Engineer: The target is a globin from Blepharisma stoltei: MLYRYGNIEFWNHAIVILHEKLRSDPTLRHYFERRTPSEVQSINFAILKAGLGYADDNYEEVLKYAHQDRGITQDHMTRFITYLRQTLYEVGIEPEDINIIIGRISEYTPYIVDE

The starting nanobody, numbered sequentially along its chain like the target, is: QVQLVESGGGLVQAGGSLRLSCTASGRTSSVRSMAWFRQAPGKEREFLATVHLVVGSTYYMDSVKGRFTISRDKGKNTVYLQMDSLKPEDTAVYYCTAIGSDPDEPKYWGQGTQVTVSS

Analyst: Every structure and outcome here comes from comparing computed models of the interface, not from measurement.

Engineer: The first mutant swaps binder Ile99→Tyr and Asp102→Asn in CDR3. Ile99 rests against target Tyr89 and Glu90, and Asp102 has a backbone hydrogen bond to Tyr89. Does it bind worse?

Analyst: Yes, it is predicted to be far worse, so the start remains the reference. No reliable pose emerges to show which swap is responsible.

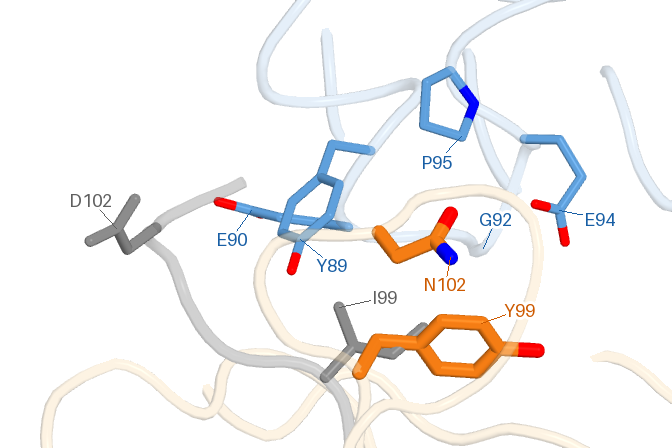
Ile99→Tyr and Asp102→Asn overlaid on the reference pose near target Tyr89 and Glu90, with old side chains gray, new ones orange and target residues blue. Here and below, any dashes link polar atoms that lie close in one sampled model; the description keeps to bonds found in a majority of the models.

Engineer: What happens with His52→Lys and Pro103→Ile? His52 touches target Ile17 and hydrogen-bonds to Glu90; Pro103 lies against target Tyr89.

Analyst: Predicted binding deteriorates sharply. The new contacts are uncertain, but both old rings may supply shapes their replacements cannot.

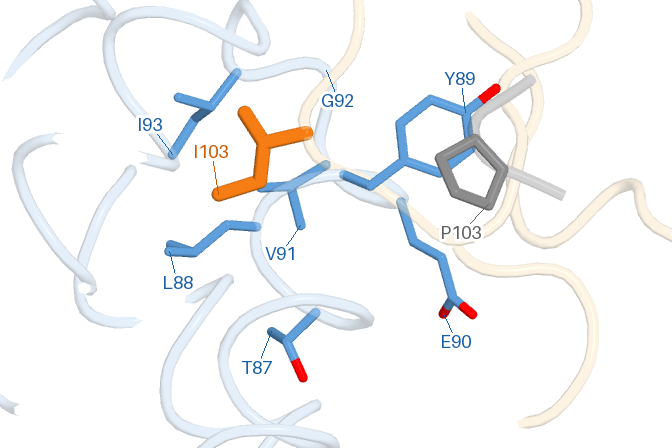
Pro103→Ile overlaid on the reference pose near target Tyr89 and Glu90.

Engineer: Do Arg32→Gly and Ser101→Tyr make the binder less effective? Arg32 leans on target Glu90, which Ser101 only grazes.

Analyst: Yes, much less in the prediction, with no dependable placement. Losing a positive side chain beside the glutamate may contribute.

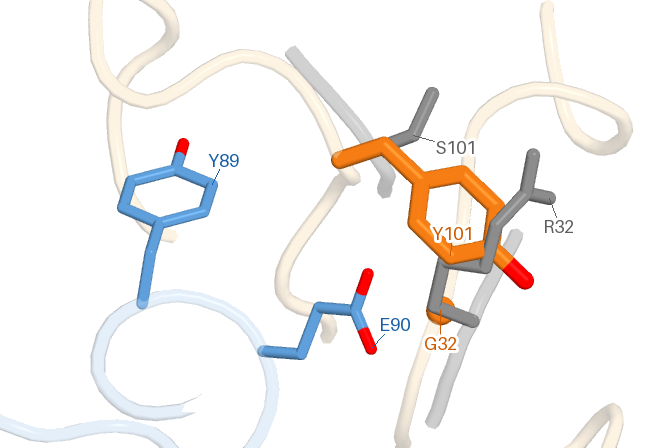
Arg32→Gly and Ser101→Tyr with target Tyr89 and Glu90.

Engineer: Tell me whether Arg32→Lys and Ser33→Tyr affect binding. Both CDR1 residues meet target Glu90, Ser33 by hydrogen-bonding to its backbone.

Analyst: They seem to: modelled binding weakens greatly, and the pose is unresolved. Lysine keeps the charge, so arginine's shape or tyrosine's bulk may matter.

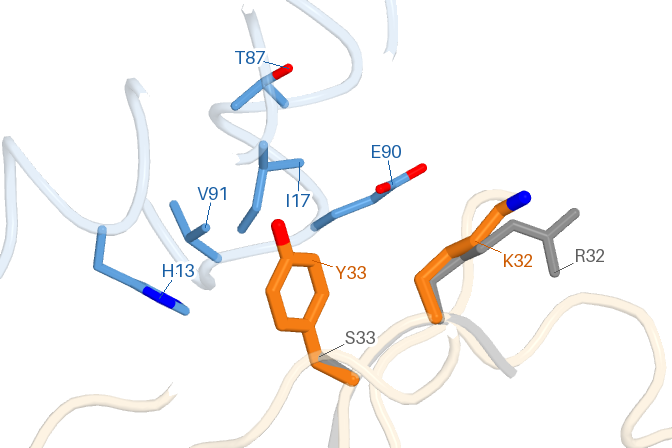
Arg32→Lys and Ser33→Tyr overlaid on the reference pose near target Glu90 and Val91.

Engineer: Would Tyr59→Phe with Asp102→Asn gain or lose affinity? Tyr59, in CDR2, contacts target Glu9, Phe10 and His13; Asp102 has its backbone bond to target Tyr89.

Analyst: It is expected to gain, and becomes the reference. Phe59 keeps those contacts and adds target Arg4 and Asn7, while Asn102 retains the backbone bond. Shedding the hydroxyl may let the ring settle better, though removing the aspartate's charge could also help.

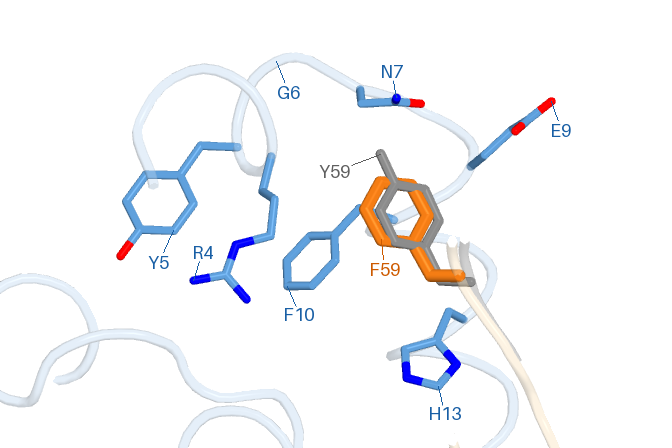
Tyr59→Phe among target Arg4, Asn7, Glu9, Phe10 and His13.

Engineer: Is Arg32→Pro with Ser33→Gln, replacing both CDR1 contacts to target Glu90, worse than this reference?

Analyst: Yes, far worse by prediction, without a trustworthy pose. Proline may distort the loop, and glutamine may be too long for serine's place.

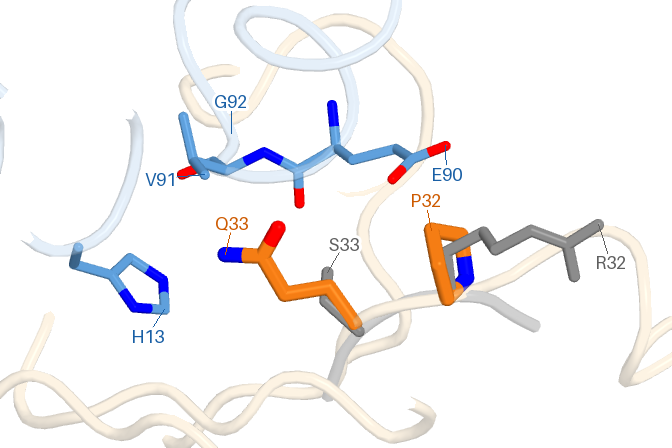
Arg32→Pro and Ser33→Gln overlaid on the reference pose near target Glu90 and Val91.

Engineer: What happens with Thr58→Ser and Asn102→Pro? Thr58 brushes target His13, and Asn102 has the backbone bond to target Tyr89.

Analyst: Computed binding falls steeply, and the binder's position is unclear. Proline lacks a backbone amide hydrogen and restricts the chain, which might disrupt CDR3.

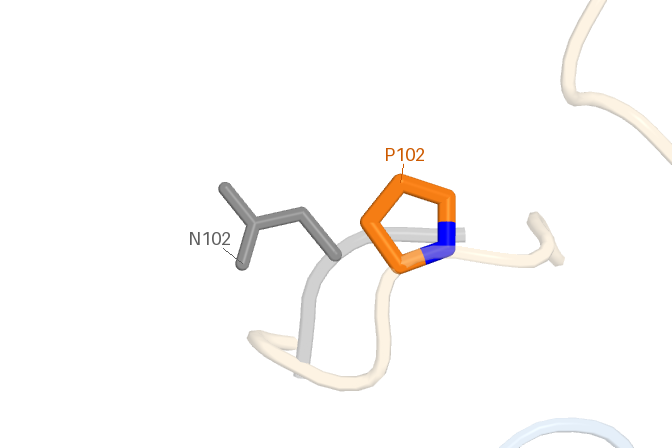
Asn102→Pro, with no target residue near enough to draw.

Engineer: Do Ser33→Gly and Ser57→Asn render it less effective? These serines hydrogen-bond to the target's Glu90 backbone and His13, respectively.

Analyst: Yes, predicted binding is much poorer, with no settled arrangement. Glycine has no hydroxyl to offer, and asparagine may fit poorly against target His13.

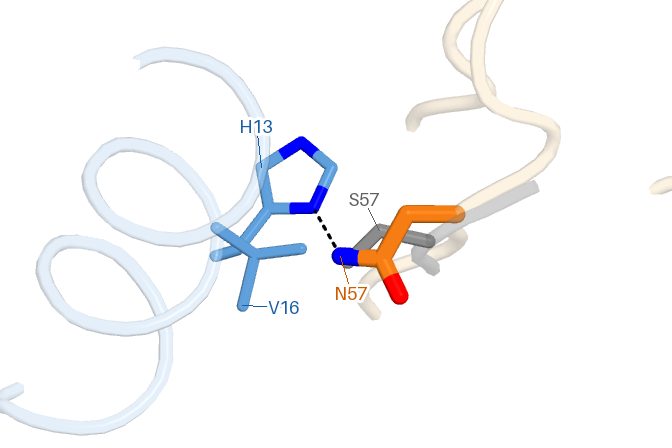
Ser57→Asn beside target His13 and Val16.

Engineer: Tell me whether Ile99→Leu and Glu105→Arg matter. Ile99 touches target Tyr89 and Glu90; Glu105 has a backbone bond to that tyrosine.

Analyst: They appear to: modelled binding weakens. Arg105 keeps the bond, but Leu99 loses target Glu90. Either the altered branching or the charge reversal could be responsible.

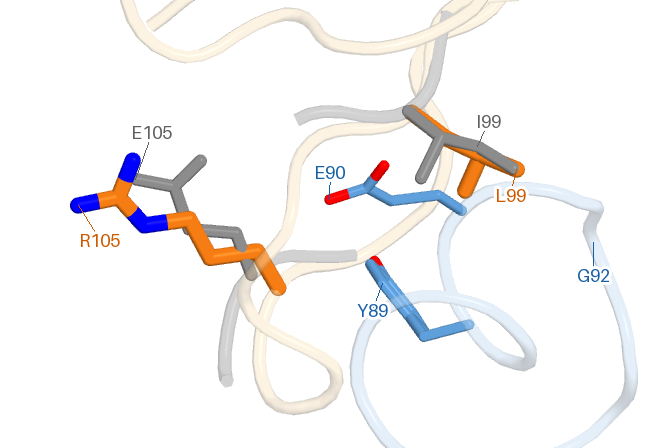
Ile99→Leu and Glu105→Arg near target Tyr89, Glu90 and Gly92.

Engineer: Assess Ser33→Thr with Pro106→Gly. Ser33 bonds to the target's Glu90 backbone, while Pro106 has no lasting contact.

Analyst: A gain in affinity is predicted, and both swaps enter the reference. Thr33 preserves the bond, and Gly106 adds a backbone bond to target Tyr89. A more flexible CDR3 may help, as may threonine's extra methyl.

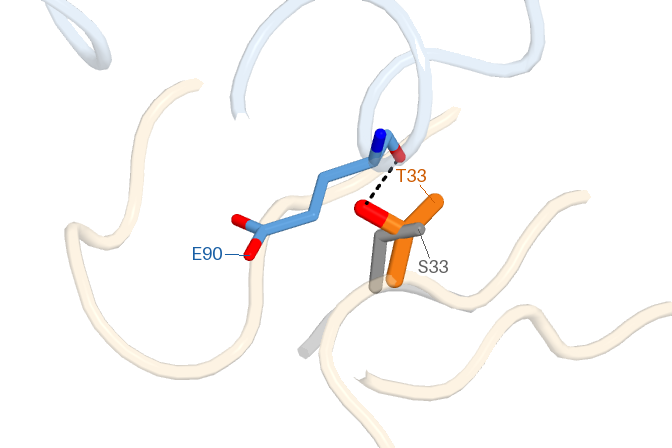
Ser33→Thr beside target Glu90.

Engineer: Is Thr58→Pro with Pro103→Ser worse? Thr58 skims target His13, and Pro103 sits against target Tyr89.

Analyst: Yes, it is computed to be worse. Both contacts persist, but binder Phe59 loses target Arg4, perhaps because the neighbouring proline shifts it.

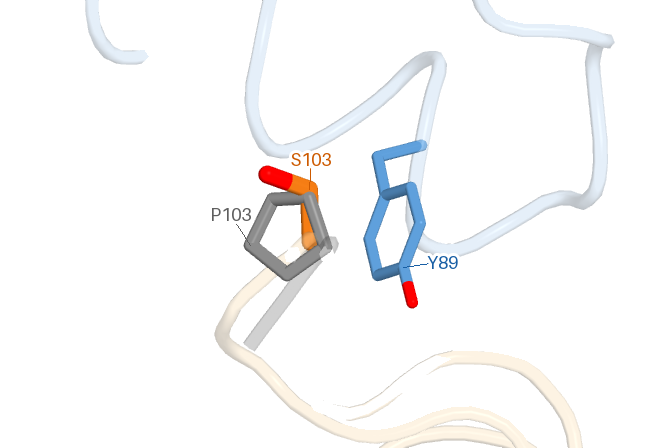
Pro103→Ser beside target Tyr89.

Engineer: What happens with His52→Gln and Ile99→Lys? His52 meets target Ile17 and Glu90, while Ile99 now rests only on target Tyr89.

Analyst: Predicted binding deteriorates greatly. Gln52 keeps histidine's contacts, Lys99 touches target Tyr89 and Glu90 and bonds to the former's backbone, and binder Ser101 gains target Gln86 and Glu90. Binder Phe47 and Gly106 lose target Arg4 and Tyr89, respectively, but the contacts hardly explain so large a drop.

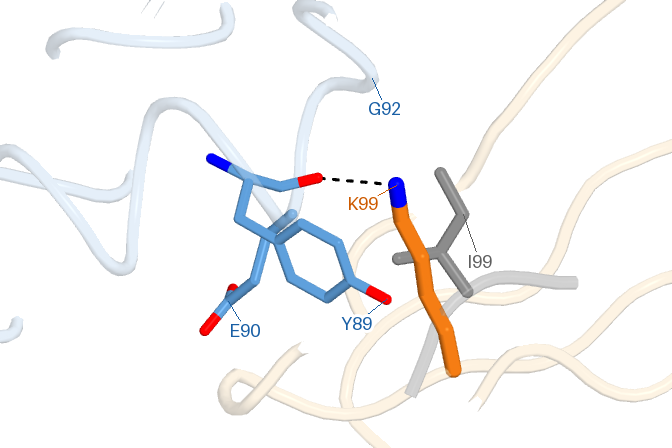
Ile99→Lys near target Tyr89, Glu90 and Gly92.

Engineer: Do Gly56→Asp and Ile99→Tyr make it less effective? Gly56 has no stable contact, and Ile99 lies against target Tyr89.

Analyst: No, more effective by prediction, and this becomes the reference. Tyr99 touches target Tyr89 and Glu90 and hydrogen-bonds to the backbones of Glu90 and Gly92, while Asp56 finds no regular partner. Binder Val55 gains target Val16 and binder Ser101 gains target Gln86 and Glu90, though Gly106 loses its bond.

A ring tipped with a hydroxyl plausibly suits this exposed backbone. Yet Tyr99 and Asn102 together fare badly in the first mutant, so their value seems to depend on the other swaps.

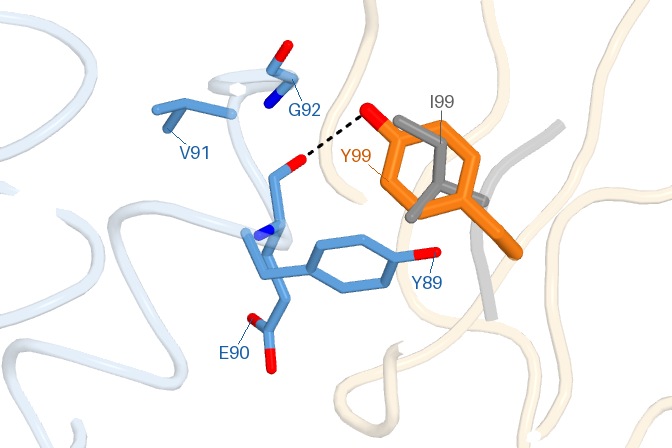
Ile99→Tyr with target Tyr89, Glu90, Val91 and Gly92.

Engineer: Tell me whether Phe59→Asn and Asn102→Val affect binding. Phe59 covers target Arg4, Asn7, Glu9, Phe10 and His13; Asn102 now scarcely reaches target Tyr89.

Analyst: They seem to: computed binding weakens drastically, leaving no credible pose. A small polar side chain probably cannot cover the patch as a ring does.

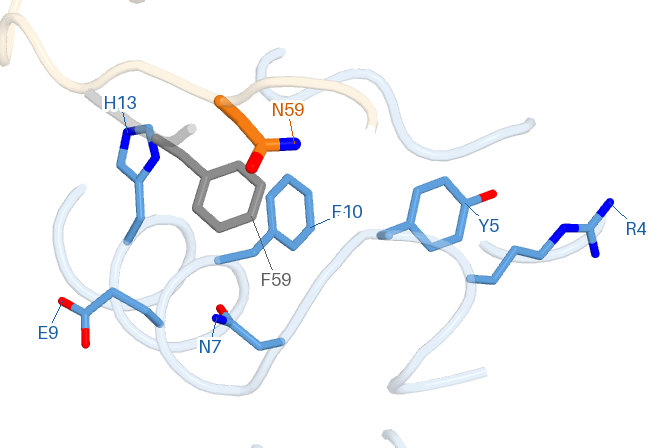
Phe59→Asn among target Arg4, Asn7, Glu9, Phe10 and His13.

Engineer: Would Arg32→Gly with Pro103→Leu gain or lose affinity? The old residues press on target Glu90 and Tyr89, respectively.

Analyst: It is expected to lose heavily, and its placement is uncertain. Glycine removes the arginine side chain, and both swaps may loosen their loops.

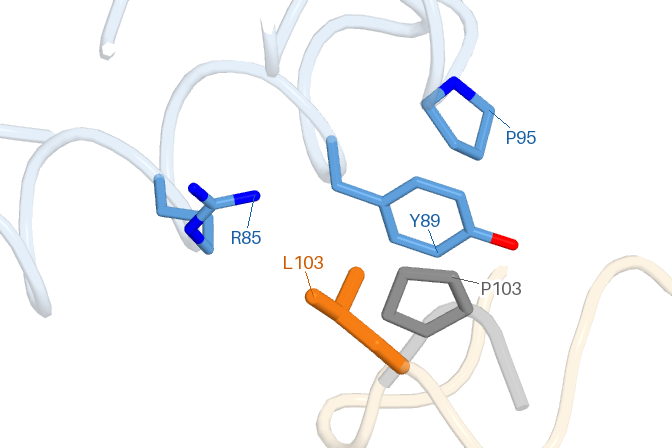
Pro103→Leu overlaid on the reference pose near target Arg85, Tyr89 and Pro95.

Engineer: Is Thr33→Met with Thr50→Ser worse? Thr33 bonds to the target's Glu90 backbone, and Thr50 touches target His13.

Analyst: Yes, far worse in the model. Met33 touches target Glu90 and Val91 without that bond, and Ser50 only grazes target His13. Binder Tyr99 slips from target Tyr89 and Glu90 toward Gly92, although binder Asn102 and Gly106 regain backbone bonds to Tyr89. Methionine may crowd the site.

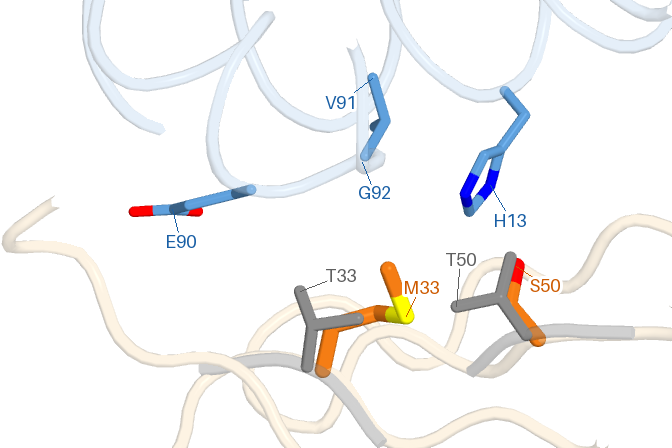
Thr33→Met and Thr50→Ser near target His13, Glu90 and Val91.

Engineer: What happens with Thr33→Ser and Pro103→Phe, where the old residues meet the target's Glu90 backbone and Tyr89?

Analyst: Predicted binding drops sharply. Ser33 keeps the bond and Phe103 touches target Tyr89 and Pro95, but binder Tyr99 loses Tyr89 and both its bonds to the target backbone. The larger ring may displace CDR3.

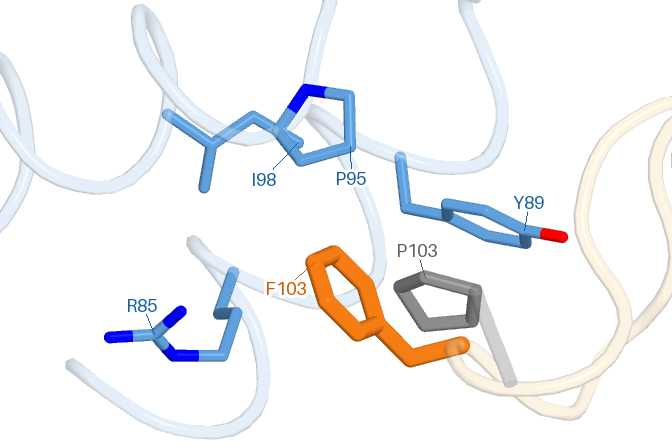
Pro103→Phe near target Arg85, Tyr89 and Pro95.

Engineer: Does Thr33→Ser with Ser101→Asp make it less effective? Both old residues hydrogen-bond to target Glu90, and Ser101 also touches target Gln86.

Analyst: Yes, it is modelled as less effective. Ser33 holds its bond, but Asp101 disengages, plausibly repelled by the glutamate. Binder Tyr99 again loses its hydrogen bonds, while binder Gly100 and Gly106 gain backbone bonds to target Tyr89.

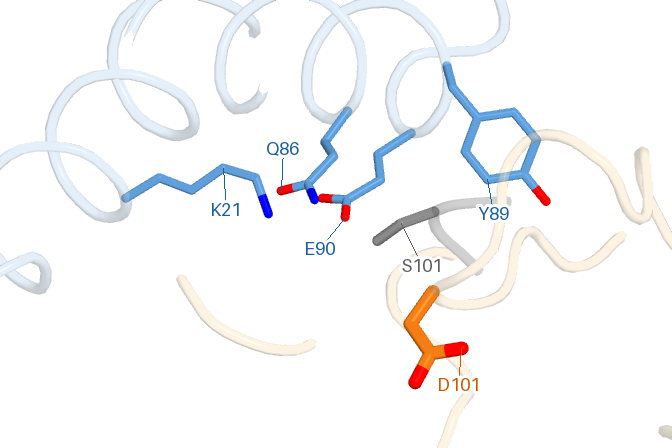
Ser101→Asp with target Gln86, Tyr89 and Glu90.

Engineer: Which design is best overall?

Analyst: The one carrying Ser33→Thr, Gly56→Asp, Tyr59→Phe, Ile99→Tyr, Asp102→Asn and Pro106→Gly, predicted to bind far better than the start and with a confidently modelled interface: QVQLVESGGGLVQAGGSLRLSCTASGRTSSVRTMAWFRQAPGKEREFLATVHLVVDSTFYMDSVKGRFTISRDKGKNTVYLQMDSLKPEDTAVYYCTAYGSNPDEGKYWGQGTQVTVSS

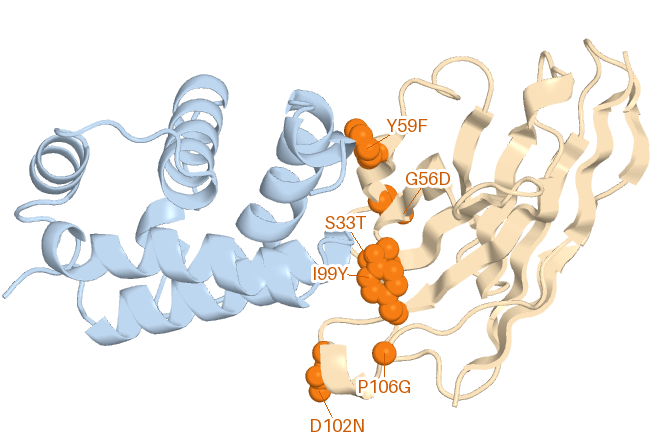
The final complex, with the target pale blue, the binder pale orange and changed side chains as orange spheres.

Engineer: What does this target want from a binder?

Analyst: Around target Tyr89 to Gly92, the predictions favor close packing combined with hydrogen bonds. On the binder, that means a small hydroxyl side chain at 33, threonine in the best design, and, given suitable neighbours, Tyr99 reaching the target backbone. Binder Arg32, His52 and Ser101 surround target Glu90, while binder Pro103 and Lys107 lie against target Tyr89.

Along target Arg4 to Glu20, they favor an aromatic ring at binder position 59, with Phe covering the most. Binder Thr50 and Ser57 meet target His13, and binder Val55 offers a hydrophobic surface to target Val16 and Ile17. In the framework, Phe47 and Met61 touch target Arg4, and Lys65 forms a salt bridge with target Glu9.

The predictions disfavor mutants with bulk at binder position 33, an acid at 101, a small polar residue at 59, new prolines at 58 or 102, or replacements for Arg32, His52 or Pro103. Since every mutant pairs two swaps, these single-position preferences remain inferences.